Designing a minibinder for ribosome hibernation promoting factor

The target is ribosome hibernation promoting factor from unclassified Candidatus Dadabacteria, possibly a single domain of it.

Target sequence: MNIELIGKGIDVSEDLKSYVEHKLSTFEQHLREVGEGEVEVVVTLNVEKHRQRHRVDIDVYLKTPGGGALHAWEESNDIYMSLEFALDDIEKQLNRLKERRLERRKEIAREKTKSHNEEVSSSPLELVVEEKFPILKPISVEEALMVLQDEGRFFLPFRNAETGEISVIYRKKSGKYGLVSS

The site has two main parts: a helical face bearing target Y19, H22, Y80, M81 and F85, and a region of strands and loops bearing F154, F155, V168, Y170 and V180. The binder is a three-helix protein of 70 residues.

Starting sequence: SDEEDELLMREQLRDILAFMRQFAGDPRFIRRVLEALKENGFHPLAIRLAEKYLRKLERIKRERDRRVGN

Modelled complex:
Amino acid sequence: MNIELIGKGIDVSEDLKSYVEHKLSTFEQHLREVGEGEVEVVVTLNVEKHRQRHRVDIDVYLKTPGGGALHAWEESNDIYMSLEFALDDIEKQLNRLKERRLERRKEIAREKTKSHNEEVSSSPLELVVEEKFPILKPISVEEALMVLQDEGRFFLPFRNAETGEISVIYRKKSGKYGLVSS
Amino acid sequence: SDEEDELLMREQLRDILAFMRQFAGDPRFIRRVLEALKENGFHPLAIRLAEKYLRKLERIKRERDRRVGN
């Protein structure tokens, strides 16, 4: 398994590199169950310091017939957590791919007793997921309250323009509103 | 009804989990929010599942700190 680690807006420390390599080594068995050859993994870390936005992209390139590439990305306020979430997403894709390959093998066995059929396989490469950045525009508590009420939400995270802190506004049992600040 | 209760639980849990993922680096803040929601009538099952997920996040943070801190 070949691992490439790319940092954008961050210097990749030895601790971070070791953590990534460790997490991917626990994945190696799952990758070998799907791929028959050398697997290439590219982990891209993208940090926008001014937004405290920490994004991780994971690309897995499988060197097998019917296999291709897997891609997942996640972002949060913590690079290590974004990595964990993106790895979880890759694991889900691997499990789905294994399930599709198992069903395909069953269909091929059935076809040995019938005429040949042309098979159309879906490519794991096809989807680019476009996500909005989790940017919380600064608003006042009064504005956040109006948004909570207008959208009929149970609670609302927002950036408090008056304090600069991330806060959550919610309705109390009393009918008044509560505020939890970070 | 049972159907309305289940829908409420799922909607609340979905919103809570989205918040928790976005602010996963701050489990203390998340815990304070969950406690406030719990005290103010959020669906008990949604809160229980969210607390289980928070414990997972806290375990990840502890394991990371042990490995990286060496």

All structures and binding effects here, however plausible, are predicted rather than measured. Each step mutates the baseline, the best design so far, and is compared with it.

Step 1. R to L at position 32 and F to W at position 42 score far below the baseline. Binder R32 had lain against target V180 and hydrogen-bonded to the S181 backbone, while binder F42 met target F154 and F155. Leucine cannot make a side-chain hydrogen bond and tryptophan needs more room, but the variant has no reliable pose to show which matters.

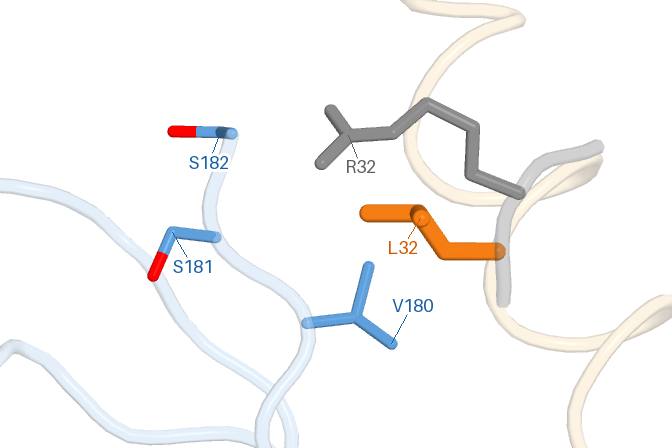
R to L at position 32, overlaid on the earlier pose near target V180, S181 and S182, with the old side chain gray, the new one orange and the target blue. In every panel, a dashed line is a polar contact in that particular model; some don't hold up in repeat predictions, and the text doesn't count them.

Step 2. With I to W at position 16 and N to D at position 40, the design falls far below the baseline. Binder D40 hydrogen-bonds to target Y170 but loses the asparagine's bond to the K173 backbone. W16 still touches target F155, yet the pose moves and binder D15 and F19 leave that ring, perhaps displaced by the larger side chain.

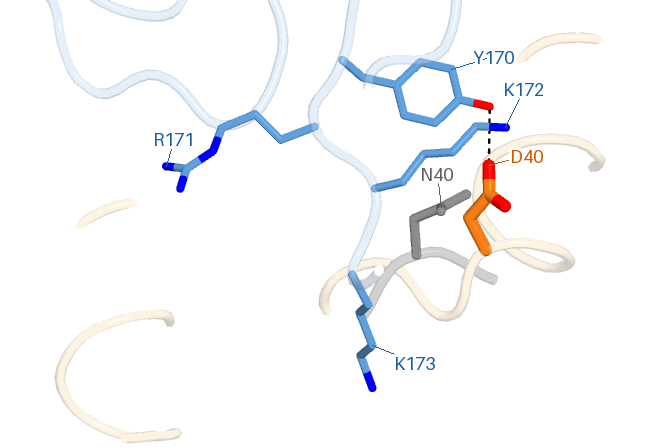
N to D at position 40, beside target Y170, K172 and K173.

Step 3. F to I at position 19 with N to Q at position 40 also scores far below the baseline. No dependable pose emerges. Binder F19 had bridged target F155, P157 and V168, which isoleucine may be too short to do. Glutamine keeps the amide but may carry it past the target K173 backbone.

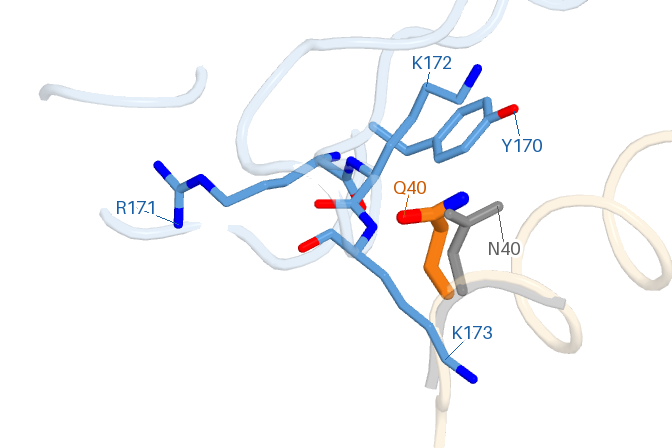
N to Q at position 40, overlaid on the earlier pose near target Y170, K172 and K173.

Step 4. R to K at position 32 scores about level with the baseline and is not kept. Lysine preserves both the packing on target V180 and the bond to the S181 backbone, suggesting that either long, basic side chain serves.

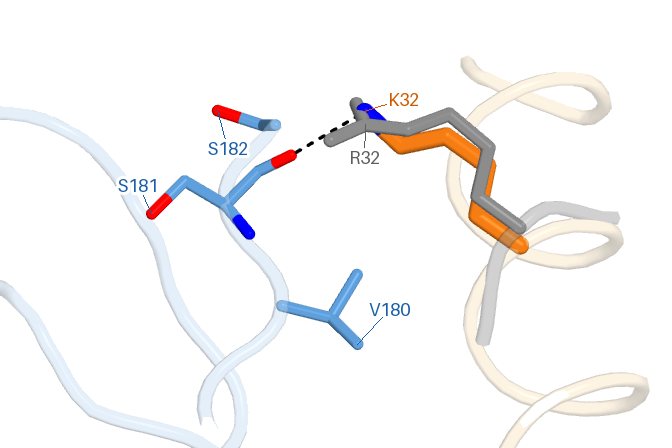
R to K at position 32, next to target V180, S181 and S182.

Step 5. Q to I at position 12, A to Y at 36, R to Y at 64 and R to E at 67 together land far below the baseline. The complex cannot be placed with confidence. Binder Q12 had touched target F154, and R67 had hydrogen-bonded to target H22. Tyrosine cannot reproduce the salt bridge from binder R64 to target D78, and at 36 it may crowd target Y170.

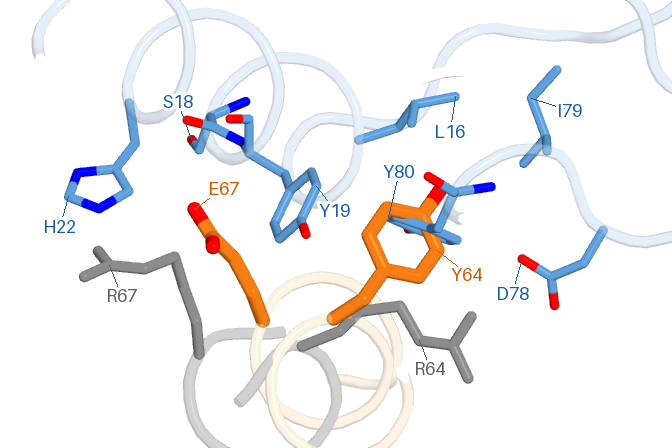
R to Y at position 64 and R to E at 67, overlaid on the earlier pose near target Y19, H22, D78 and Y80.

Step 6. Combining F to R at position 29 with N to Q at position 40 puts the score far below the baseline, again without a trustworthy pose. Binder F29 had covered target I166, S167 and V180 through S182. A charge probably suits this partly hydrophobic patch poorly, though Q40 could also be responsible.

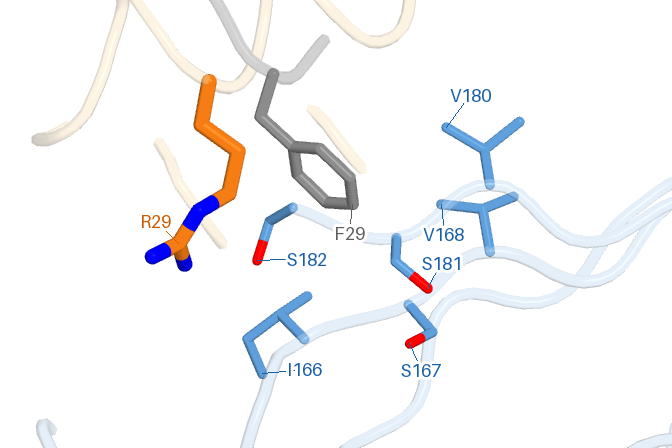
F to R at position 29, by target I166, V168 and V180.

Step 7. F to Y at position 19, V to A at 33, A to S at 36 and Y to F at 53 score far below the baseline. The binder's placement is uncertain. Two mutations add hydroxyls where the binder met nonpolar surface, and A33 shortens a side chain that reached target V168 and V180. Binder Y53 had only grazed target F85.

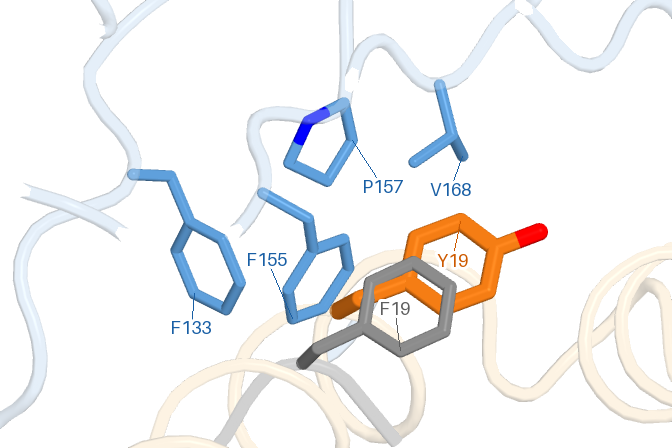
F to Y at position 19, among target F133, F155, P157 and V168.

Step 8. Q to R at position 22 scores above the baseline and replaces it. The binder keeps its backbone hydrogen bond with target N77, trades its contacts with P134 for packing on F133, and gains bonds to the backbones of R51 and Q52. Arginine's reach and multiple donors likely explain the gain.

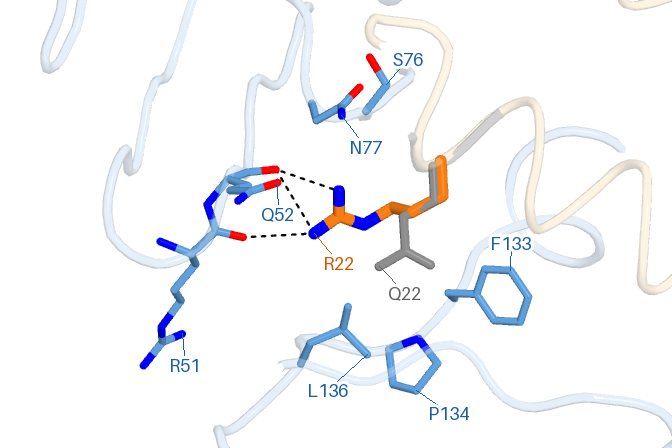
Q to R at position 22, with target R51, Q52, N77, F133 and P134.

Step 9. The pairing of A to T at position 36 and L to V at position 57 scores far below the baseline. Binder T36 adds a contact with target V180, but binder R32 loses that residue and L37 loses target Y170, hinting at crowding. The shorter V57 touches target M81 instead of F85. Both new side chains are also beta-branched, which helices tend to disfavor.

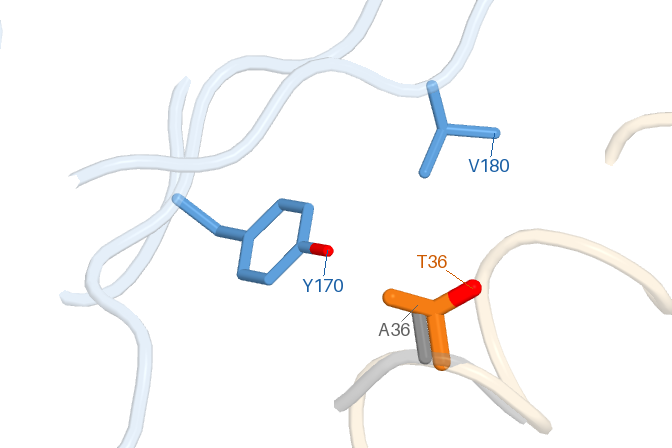
A to T at position 36, against target Y170 and V180.

Step 10. R to K at position 21 and L to K at position 49 lift the score above the baseline, and both carry forward. Binder K21 retains the salt bridge to target E74 and the packing on F85, while position 49 has no lasting target contact before or after. The contacts do not explain the gain.

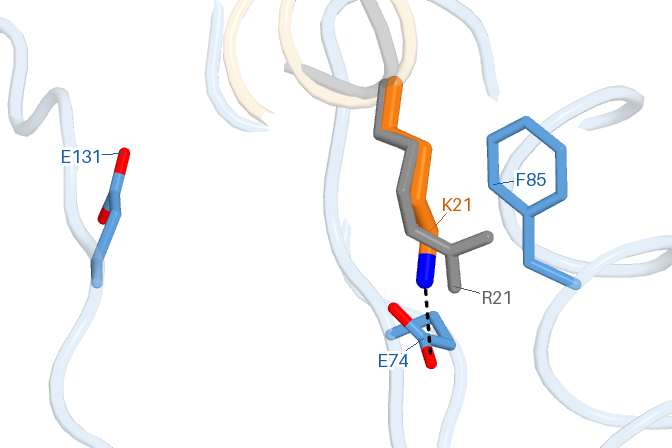
R to K at position 21, near target E74, F85 and E131.

Step 11. With F to Y at position 29, K to L at 56, K to S at 61 and V to I at 68, the design scores below the baseline. Binder Y29 gains hydrogen bonds to the target V168 and V180 backbones but leaves I166 and S167. L56 gives up a faint contact with target D88, S61 still just brushes M81, and I68 adds D15. A new salt bridge joins binder E63 to target K23. The added contacts apparently do not offset the losses.

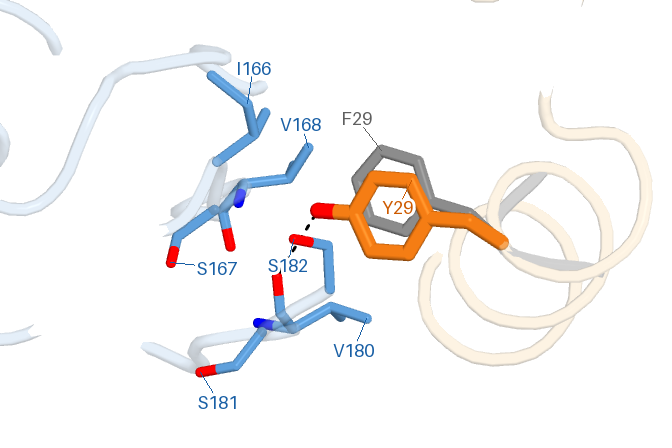
F to Y at position 29, facing target I166, S167, V168 and V180.

Step 12. E to K at position 11 and F to Q at position 19 drop the score far below the baseline. No convincing pose results. Binder E11 had rested on target F154, and F19 on F133, F155, P157 and V168. A polar amide seems a poor substitute in that hydrophobic cluster, although the charge reversal at 11 may contribute.

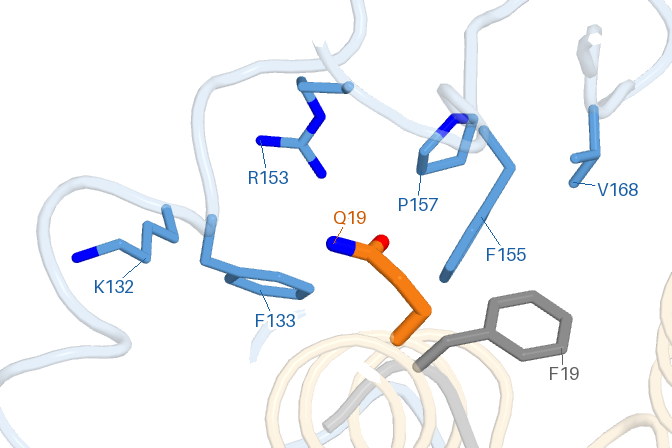
F to Q at position 19, amid target F133, F155, P157 and V168.

Step 13. A to V at position 24 plus L to Q at position 57 ends far below the baseline. The pose changes: binder V24 loses target N77, M81 and F85, and Q57 moves from F85 to L125. Binder R22 also loses its bonds to target R51 and Q52. Added bulk in the loop, or polarity at 57, may unseat the binder from the helical face.

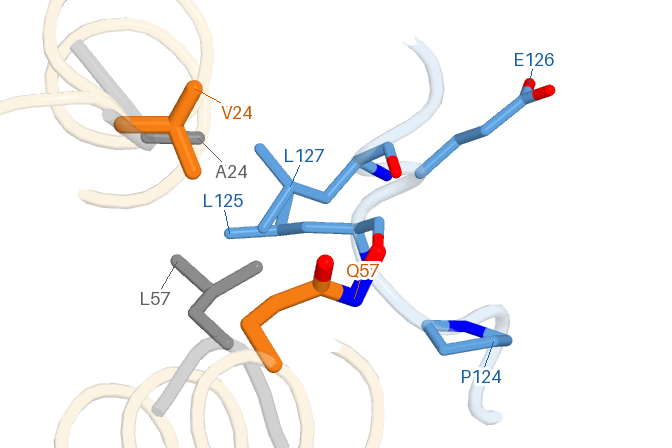
A to V at position 24 and L to Q at 57, with the old binder overlaid on the new pose near target P124 to L127.

Step 14. Reverting K to R at position 21 and R to Q at position 22 scores far below the baseline. Position 21 keeps its contacts, but binder Q22 loses the hydrogen bonds to the target R51, Q52 and F133 backbones. Together with step 8, this points to position 22 as the likelier cause.

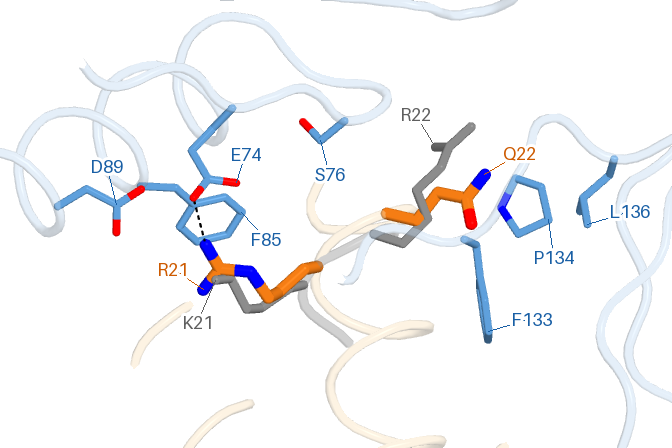
K to R at position 21 and R to Q at 22, near target E74, S76, F85 and F133.

Step 15. D to P at position 15, P to L at 27, L to F at 37 and R to F at 67 score above the baseline and are all kept. Binder F37 adds target V168 to its contacts with F155 and Y170, and F67 adds S18 to Y19 and H22. P15 stays on target F155, and L27 skims M81. Binder E11 loses target F154, and F23 loses P157. Broader nonpolar packing may explain the gain, but no mutation is isolated.

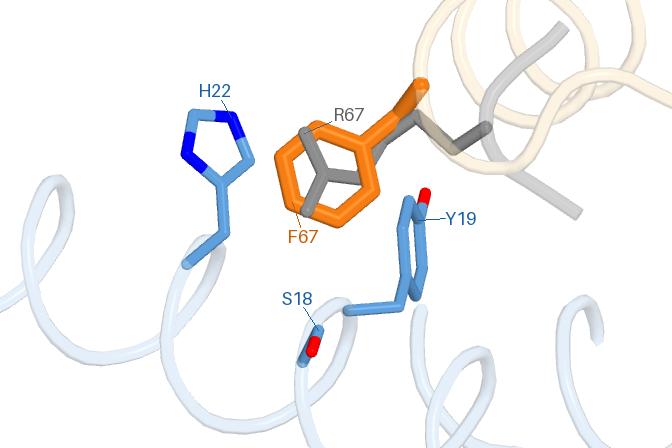
R to F at position 67, against target S18, Y19 and H22.

The step 15 design is the best overall, scoring far above the start with a confidently predicted interface. It carries P15, K21, R22, L27, F37, K49 and F67.

Final sequence: SDEEDELLMREQLRPILAFMKRFAGDLRFIRRVLEAFKENGFHPLAIRKAEKYLRKLERIKRERDRFVGN

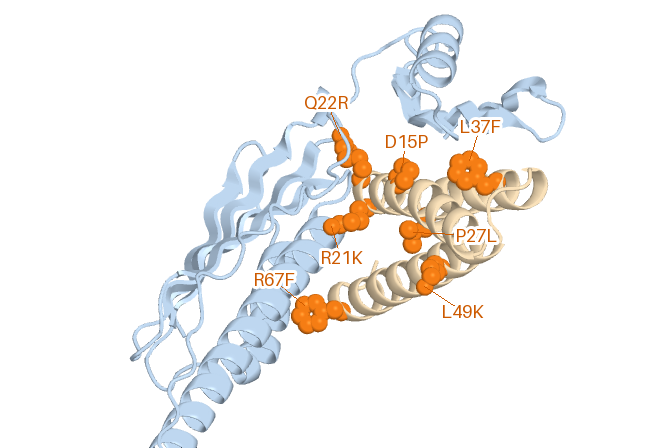
The final complex, with the target pale blue, the binder pale orange and side chains that differ from the start as orange spheres.

The predictions favor a binder that covers the target's hydrophobic strands with F19, F29, V33 and F37, and meets its helical face with A24, L57, I60 and F67. The clearest single preference is arginine at binder position 22, reaching the backbone of target R51 and Q52. Position 32 accepts arginine or lysine. The favored design also keeps binder N40 bonded to the target K173 backbone, and salt bridges from binder K21, K56 and R64 to target E74, D88 and D78. The predictions argue against enlarging binder A24 or A36, or replacing F19, F29, N40 or L57, though each of these cautions rests on mutations tested in combination.